Designing an antibody against a DUF3168 protein from Lactobacillaceae

An arginine on one of the target's helices is the landmark of this site, with the starting antibody's light chain gathered around it. The target is a DUF3168 domain-containing protein from Lactobacillaceae, possibly just one domain of it, and the binder is an antibody Fv. Everything said here about structure and binding comes from computational prediction, not measurement.

Target sequence: MPDQELFDRLYQLAQQLGYRVYDHLPMESEPVDYPFVVISDVTLVPATYKDSLGGHFTIDLHVWASGDNRYLVAQIINGLSRLGRGLFLTPHFRFQGRPGANQQQILVDQSVPDTVLMHGVLTLTYDLC

Starting design: VH: QVQLKESGPGLVAPSQSLSITCTVSGLSPRLPQDNWVRQPPGKGLEWLGMISHFGHKPYNSTLKSRLSISKDNSKSQIFLKMNSLQTIDDARYYCVRREYSYWGFAYWGQGTLVTVSA VL: QAVVTQESALTTSPGETVTLTCRSSTGAVTDVHYANWVQEKPDHLFTGLIGATDNRMPGVPARFSGSLIGDKAALTITGAQTEDEAIYFCALQLDIGLVFGGGTKLTVL

Predicted complex (target, then binder):
């Protein structure tokens, strides 16, 4: 399945680049070391009849950091954004990154009592070749 | 400004373990990742593994079973341990600091020579 | 096993433009490989030149540039100088980890 291969390879590569990576947001009760990255969702957006028969894929990478660490989150997002710039190969598929369609956002999160967290979201977009 | 210095045993008997310490001094970039690289005599570079600022420890997959990388931030030290040395492990061993801003190998130690002989 | 391949040796002259290449046995080199270029000069003097395909490290002369050319990473020296005589290693982030090429010995005249 192309979505699973994209997820698996991206997860592996993010770990090899040195990031602490989870495939789920750690539970509130789990001890976590900040910062960390969550890669959990691959969305297939089906091609229309005229665009391509392969569709395109988006994947969200979530960066979490403690305190007011906006610069840290931005650095991590910038480092990871290169994963969406070029040809991305998996065992059975070729994905072409579309960096012009990528999105990033940094938000303040106060959902944990007495704690300020920075939450970055990087959305990468790929065409199946 | 940032300096890295490796300290190792020099000579190691076959089948024994290697321990090398990298001591970092000076002001560091905010997000360092510390790599171990070796260069056998007359040959090119081989990456062994790293420990990131985030605590993740990727290793060279062909050597992973023999390697352990750790650090002590209070002493500004990074450690390499390698088990079951053989003569093919003869090399100059380097600690190398990479940073996430440029993804480049910004700071190199001078390296420490390790020779495996009986 | 994944192999990263570079020219073993290249010769250029002062003022010339020279391009060193870095190829992977696993397929095309792209931005996801975070290509690095490192210079080695005598007595084990290493200098990081380029990170992540095209990021010139602080203090590195502007004559050094990184790029992707075809299926390869490339280091271009525009207007080579005699002091650029050195061994140049590339490194690529591959499935098995970070893999260095064998190095290119660049001779300047």
């Amino acid at each position: 399945m192309p979505d699973q291969e994209l997820f698996d390879r991206l997860y592996q590569l993010a770990q090899q680049l040195g990031y602490r990576v989870y495939d789920h947001l750690p539970m509130e009760s789990e001890p976590v070391d900040y910062p960390f990255v969550v890669i959990s969702d691959v969305t297939l957006v089906p091609a229309t009849y005229k665009d391509s028969l392969g569709g395109h894929f988006t994947i969200d990478l979530h960066v979490w950091a403690s305190g007011d660490n906006r610069y840290l989150v931005a650095q991590i997002i910038n480092g990871l954004s290169r994963l969406g710039r070029g040809l991305f190969l998996t065992p059975h598929f070729r994905f072409q990154g579309r960096p012009g369609a990528n999105q990033q956002q940094i938000l303040v999160d106060q959902s944990v009592p007495d704690t300020v967290l920075m939450h970055g979201v990087l959305t990468l977009t790929y065409d199946l070749c | 400004q940032v300096q890295l210095k490796e300290s190792g045993p020099g000579l190691v008997a076959p089948s024994q373990s290697l321990s090398i310490t990298c001591t970092v001094s000076g002001l560091s970039p905010r997000l360092p990742q510390d790599n171990w690289v070796r260069q056998p005599p007359g040959k090119g570079l081989e990456w062994l593994g790293m420990i990131s600022h985030f605590g993740h420890k990727p290793y060279n997959s062909t050597l992973k079973s023999r390697l352990s990388i750790s650090k002590d931030n209070s002493k500004s030290q990074i450690f390499l341990k390698m088990n079951s040395l053989q003569t093919i492990d003869d090399a100059r061993y380097y600690c190398v600091r990479r940073e996430y801003s440029y993804w480049g190998f910004a700071y190199w130690g001078q390296g420490t020579l390790v020779t495996v002989s009986a | 096993q994944a192999v990263v391949t570079q020219e073993s040796a290249l010769t250029t002259s002062p003022g010339e433009t020279v391009t060193l290449t870095c190829r992977s046995s696993t397929g095309a080199v792209t931005d996801v490989h975070y290509a690095n270029w490192v210079q080695e000069k005598p007595d084990h003097l290493f200098t990081g030149l380029i990170g992540a395909t095209d990021n010139r490290m602080p203090g590195v002369p502007a004559r050094f540039s990184g790029s992707l050319i075809g299926d390869k990473a490339a280091l271009t020296i525009t207007g080579a100088q005699t002091e650029d005589e050195a061994i140049y290693f590339c490194a690529l982030q591959l499935d098995i980890g970070l893999v260095f090429g064998g190095g290119t010995k660049l001779t300047v005249l």

The prefixes H: and L: mark the antibody's heavy and light chains, and target residues have no prefix. Numbering is sequential along each chain and follows no antibody scheme.

That arginine is R82. Nearby lie a hydrophobic patch formed by L13, L17 and L83, a loop running from G18 to R20, and a strand from L87 to L89. Each step makes one mutation in the best design so far and is judged against that design.

We begin in CDR-H3 with H:S101D, at a serine that only grazes Q75. The mutation is predicted to be beneficial and is carried forward. The aspartate hydrogen-bonds to Q75 and rests against it, so the gain probably comes from a closer fit to a helix that the serine hardly reaches.

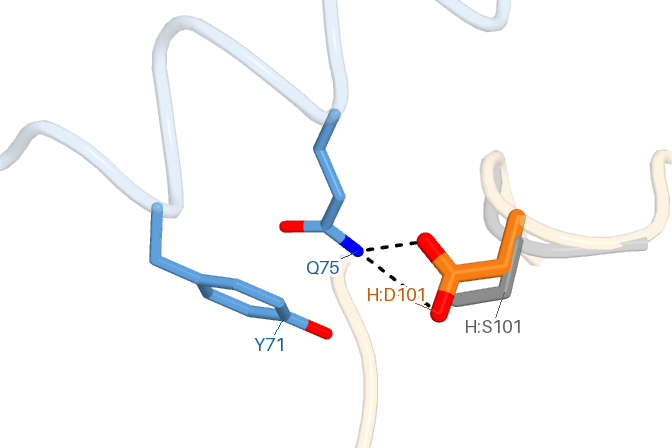
H:S101D near Y71 and Q75, with the old side chain in gray, the new one in orange and target residues in blue. Throughout, dashed lines are the polar contacts of just the one model drawn; the text goes by what most predictions agree on, which may be fewer bonds.

Next door, H:Y100R replaces a tyrosine that lies against Y19 and hydrogen-bonds to the backbone of L17 and G18. This is expected to reduce affinity sharply. The arginine bonds to Y19 and leans on Q75, but the backbone bonds are gone, and H:F54 trades R20 for L72. A flexible, charged chain seems a poor substitute for a ring that both covers Y19 and holds a hydroxyl against the loop.

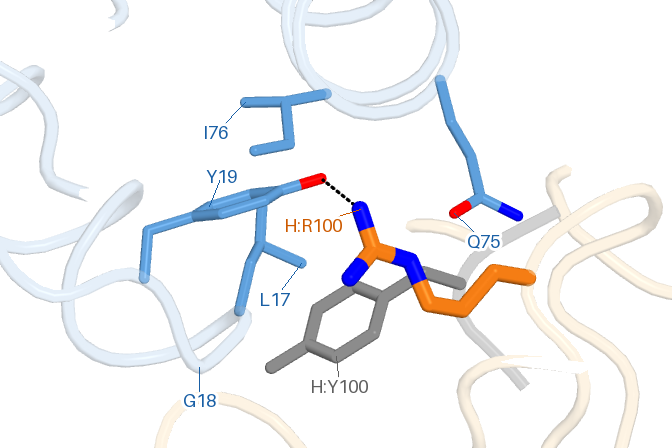
H:Y100R with target residues L17, G18, Y19, Q75 and I76.

H:F54T alters a CDR-H2 phenylalanine that sits among Y19, R20, P35 and I76, its backbone hydrogen-bonded to R20. The change is predicted to be deleterious. Threonine keeps that bond, still touches R20 and P35, and adds a bond to the G18 backbone, while H:H53 comes against P35. It no longer reaches Y19 or I76, however, and the lost hydrophobic contact probably outweighs these additions.

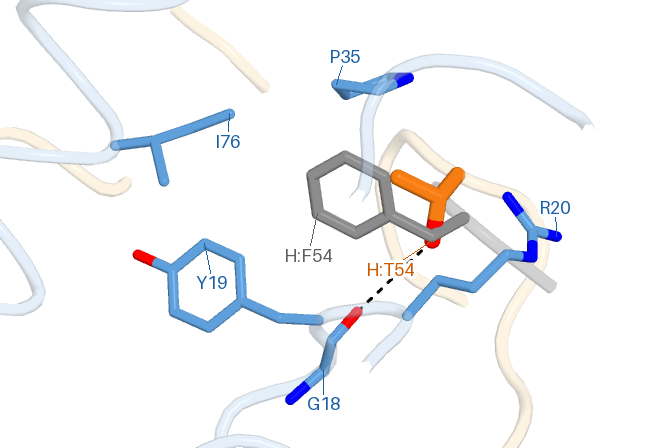
H:F54T among G18, Y19, R20, P35 and I76.

H:D101N swaps the aspartate that bonds to and rests on Q75 for its amide. It is expected to hurt badly. The asparagine retains the hydrogen bond but not the close packing, so that bond alone is evidently not enough. The contacts do not explain why the penalty is so large.

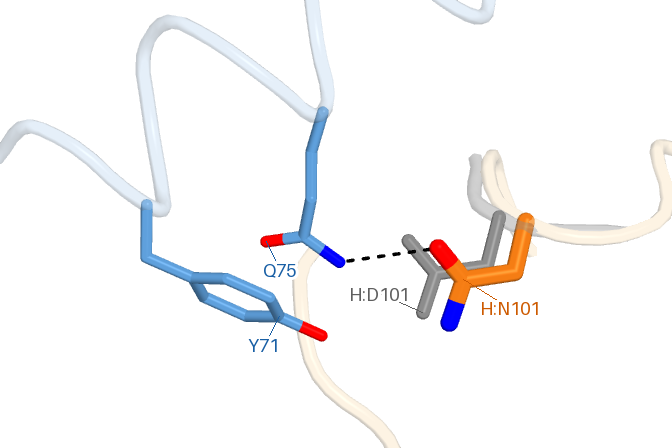
H:D101N beside Y71 and Q75.

With H:G55E, a side chain is added to a CDR-H2 glycine that just brushes R20. The step is predicted to be neutral, and the glycine stays. The glutamate makes no more than glancing contact with R20 and forms no salt bridge, which probably leaves the interface much as it was.

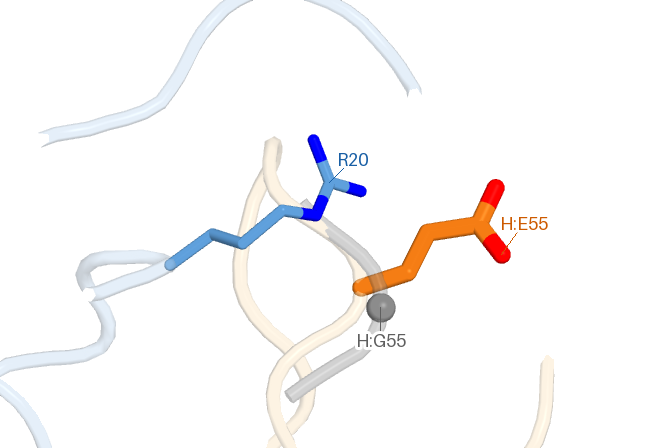
H:G55E next to R20.

The CDR-H3 tryptophan changed by H:W103I spans L17, Y19 and G79. This mutation is predicted to be strongly deleterious. Of those partners, isoleucine keeps only G79. Other contacts shift: H:L31 meets I76, H:F54 meets G18, the H:D101 backbone bonds to N78, and H:P58 leaves Q16. None of this makes up the loss, which suggests that the broad indole is needed to bridge the loop and the helix.

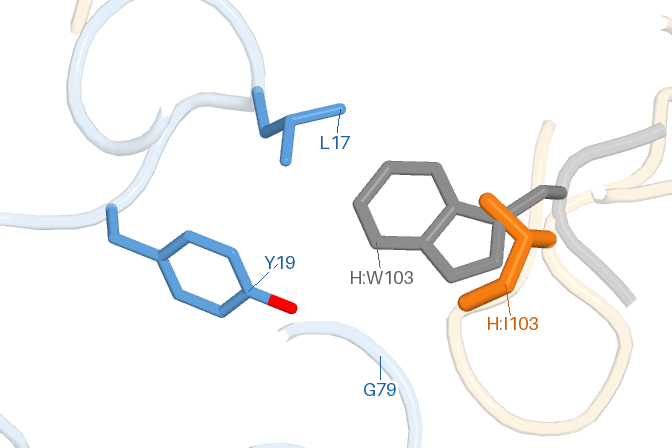
H:W103I with L17, Y19 and G79.

In CDR-L1, L:Y34A changes a tyrosine that nestles against L17, R82 and L83 and hydrogen-bonds to the G79 backbone. A large drop in affinity is expected. The modelling gives no reliable placement for this variant, so its contacts cannot be read. Plausibly a methyl group leaves a hole where the ring covered the leucines.

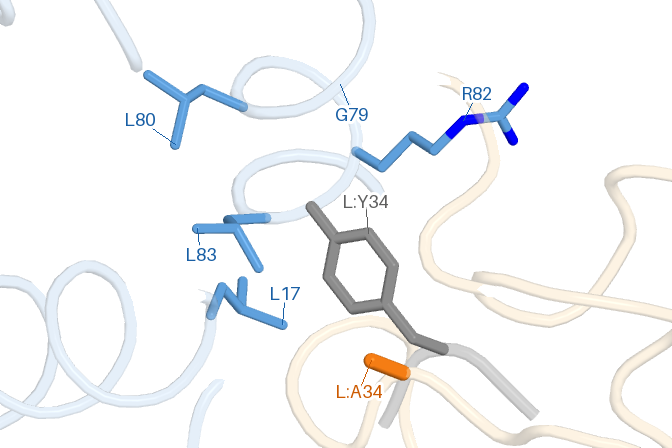
L:Y34A and the target residues L17, G79, L80, R82 and L83.

H:D101Y puts an aromatic ring in place of the aspartate that engages Q75. The predicted effect is neutral, so the aspartate is retained. Tyrosine lies against N78 instead, and the H:L31 backbone picks up a bond to Q75, while L:V32 loses L83 and L:Y34 loses its bond to G79. A negative charge is therefore not essential in these models. Aspartate and tyrosine both pack against this stretch of the target, whereas serine and asparagine do not, and that may be what separates them.

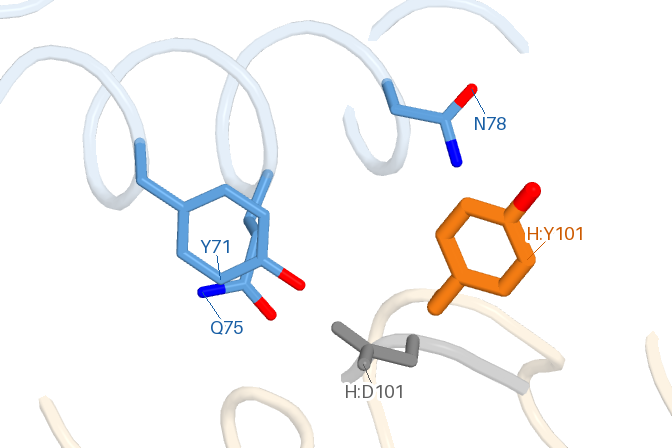
H:D101Y near Y71, Q75 and N78.

L:Y34F removes the hydroxyl that bonds to the G79 backbone from the ring lying on L17, R82 and L83. This is expected to enhance affinity, and it joins H:S101D in the best design so far. The ring keeps its packing partners, and H:W103 now supplies the hydrogen bond to G79. L:D31 also reaches G86, though L:V32 slips off L83. Taken with the alanine result, this suggests that the ring is what counts, and that the hydroxyl is dispensable when the tryptophan can satisfy the same backbone.

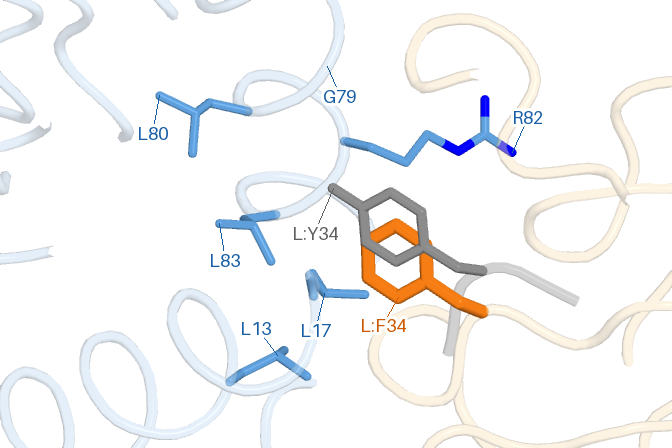
L:Y34F amid L13, L17, G79, L80, R82 and L83.

Nearby, L:V32Q replaces a valine that now touches L13 and F88. The mutation is expected to help and is kept. Glutamine gives up L13, stays on F88 and hydrogen-bonds to the backbone of L89. An exposed strand offers backbone groups to a polar partner, and the longer side chain seems able to reach them while still covering the phenylalanine.

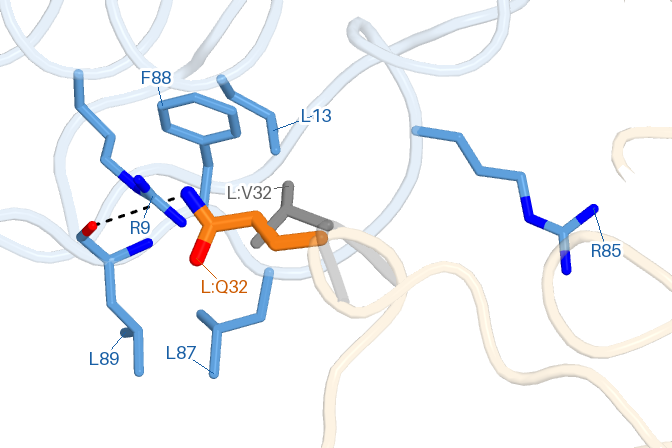
L:V32Q with R9, L13, R85, L87, F88 and L89.

L:N55E acts on a CDR-L2 asparagine that by now is only in marginal contact with R82. It is predicted to be neutral and is not adopted. The glutamate lies along R82 and forms a salt bridge with it, but L:A52 loses its packing there. Since L:D54 already pairs with this arginine, another acid may have little to add.

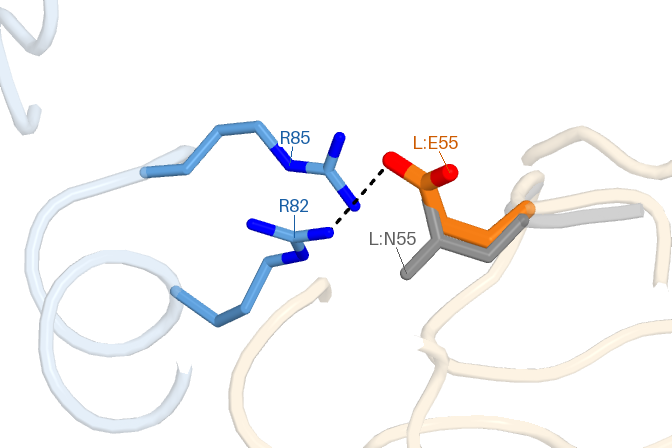
L:N55E beside R82 and R85.

In the same loop, L:A52H enlarges an alanine that touches R82 and bonds to it through its own backbone. Affinity is expected to stay about the same, and the alanine remains. Histidine preserves these contacts, adds a side-chain bond to R82 and reaches R85, while L:N55 also settles against R82. The new interactions may simply replace those the arginines would make with water.

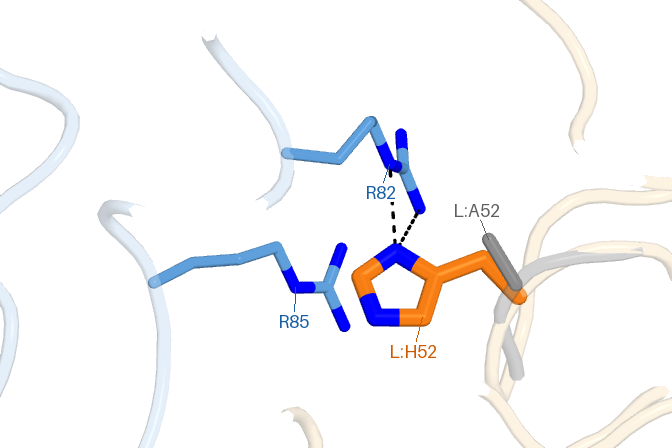
L:A52H beside R82 and R85.

In CDR-L3, L:Q93T shortens a glutamine that rests on L17. This is expected neither to help nor to hurt, and it is set aside. Threonine touches Q16 instead, the L:L94 backbone gains a bond to Q16, and L:D95 loses its salt bridge to R9. The gains and losses appear to cancel.

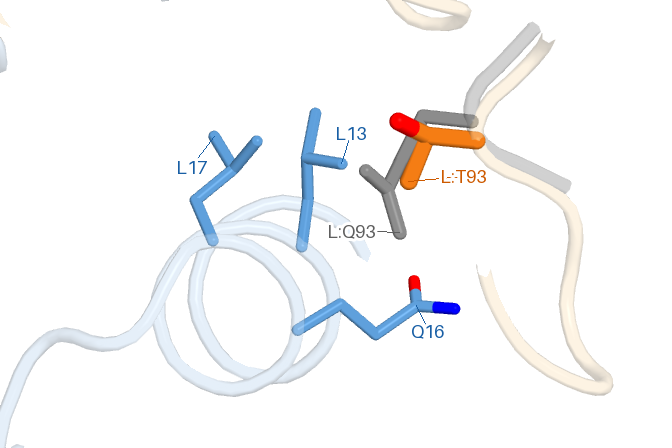
L:Q93T with L13, Q16 and L17.

L:Q93M gives the same glutamine, on L17, a nonpolar replacement of similar length. The prediction is again neutral, so glutamine stays. Methionine contacts both Q16 and L17, and the backbones of L:L94 and H:L31 bond to Q16 and Q75, respectively. Meanwhile H:M50 comes away from L17 and G18, and L:D31 from G86. The position seems tolerant, with each substitution redistributing contacts for no net gain.

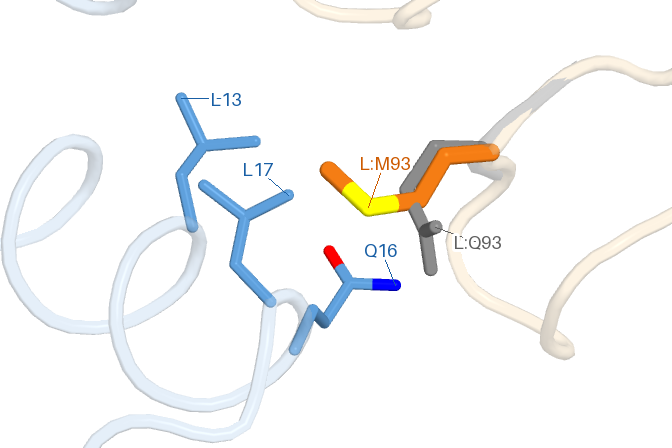
L:Q93M with L13, Q16 and L17.

H:P58M replaces a CDR-H2 proline that skims Q15 and Q16. No real change in affinity is expected, and the proline is kept. Methionine makes firmer contact with Q16, but H:M50 loses L17 and L:Q32 loses its bond to L89, which may offset the benefit.

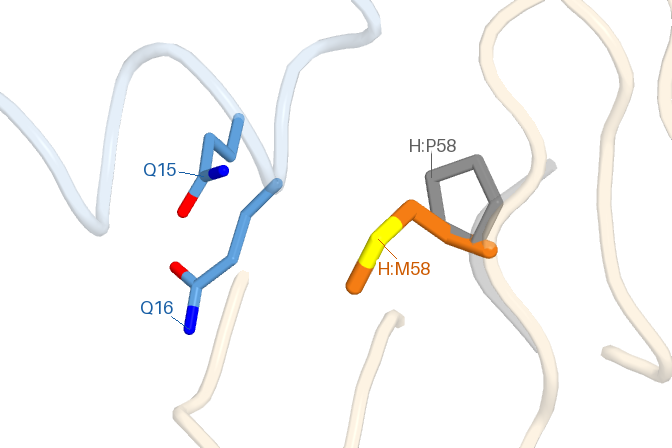
H:P58M near Q15 and Q16.

L:D95E lengthens a CDR-L3 aspartate that forms a salt bridge with R9 and a backbone bond to Q16. It is predicted to be neutral and is not carried forward. The backbone bond survives and L:L94 adds its own to Q16, but the salt bridge disappears. As with L:Q93T, the pairing with R9 looks replaceable.

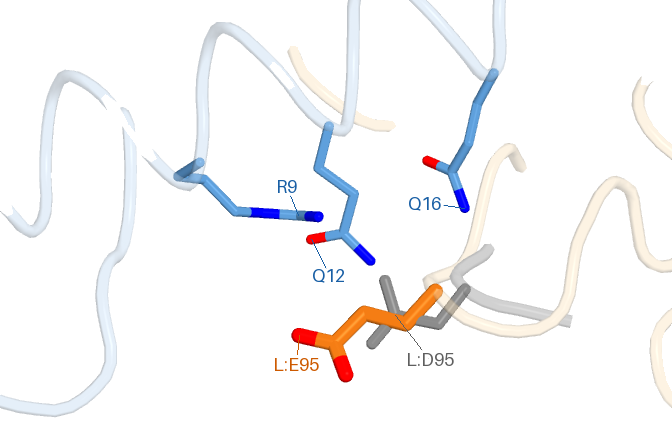
L:D95E with R9, Q12 and Q16.

L:A52Q returns to the alanine that touches R82 and bonds to it through the backbone. This too is predicted to be neutral, leaving the alanine in place. Glutamine keeps those contacts, bonds to both the side chain and backbone of R82, and lies against R85, while L:N55 closes on R82. L:Q32 switches from the L89 backbone to that of L83 and R85. As with histidine, a richer polar network around the arginines seems to bring no net advantage.

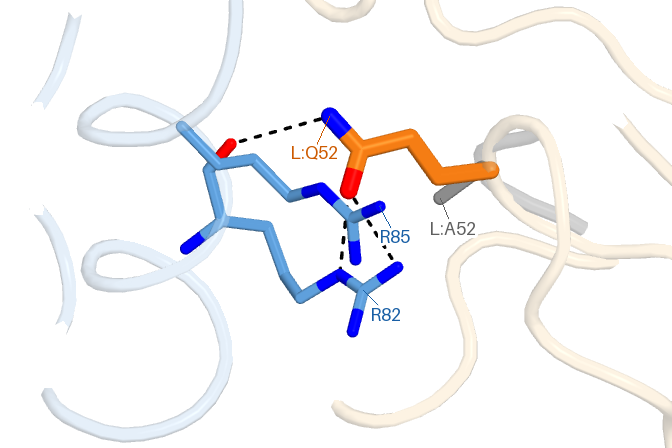
L:A52Q beside R82 and R85.

The best design overall is H:S101D/L:V32Q/L:Y34F. It is expected to bind much more strongly than the starting antibody, and its interface is modelled with confidence. H:D101 is not among the clear contacts in this model, so the explanation for its benefit remains tentative.

Final design: VH: QVQLKESGPGLVAPSQSLSITCTVSGLSPRLPQDNWVRQPPGKGLEWLGMISHFGHKPYNSTLKSRLSISKDNSKSQIFLKMNSLQTIDDARYYCVRREYDYWGFAYWGQGTLVTVSA VL: QAVVTQESALTTSPGETVTLTCRSSTGAVTDQHFANWVQEKPDHLFTGLIGATDNRMPGVPARFSGSLIGDKAALTITGAQTEDEAIYFCALQLDIGLVFGGGTKLTVL

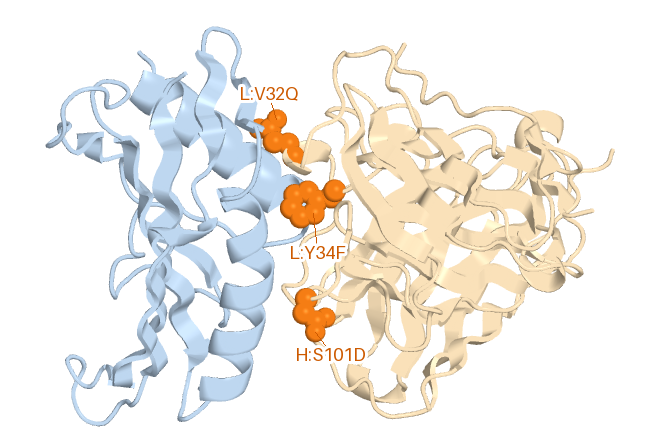
The whole final complex, with the target in pale blue, the antibody in pale orange and the side chains that differ from the start as orange spheres.

For this target, the predictions favor an aromatic core: tyrosine at H:100 against Y19 and the neighboring backbone, tryptophan at H:103 across L17, Y19 and G79, phenylalanine at H:54 reaching Y19 and I76, and phenylalanine at L:34 over L17, R82 and L83. Around it, they favor glutamine at L:32, within reach of the strand backbone, and aspartate or tyrosine at H:101. The acids L:D31 and L:D54 pair with R85, and L:D54 with R82 as well, though neither is tested by mutation.

The changes to avoid, by these predictions, are shrinking the core rings, putting arginine at H:100 and putting asparagine at H:101. Further polar contacts to R82 from L:52 or L:55 bring no expected gain, nor do the substitutions tried at H:55, H:58, L:93 and L:95.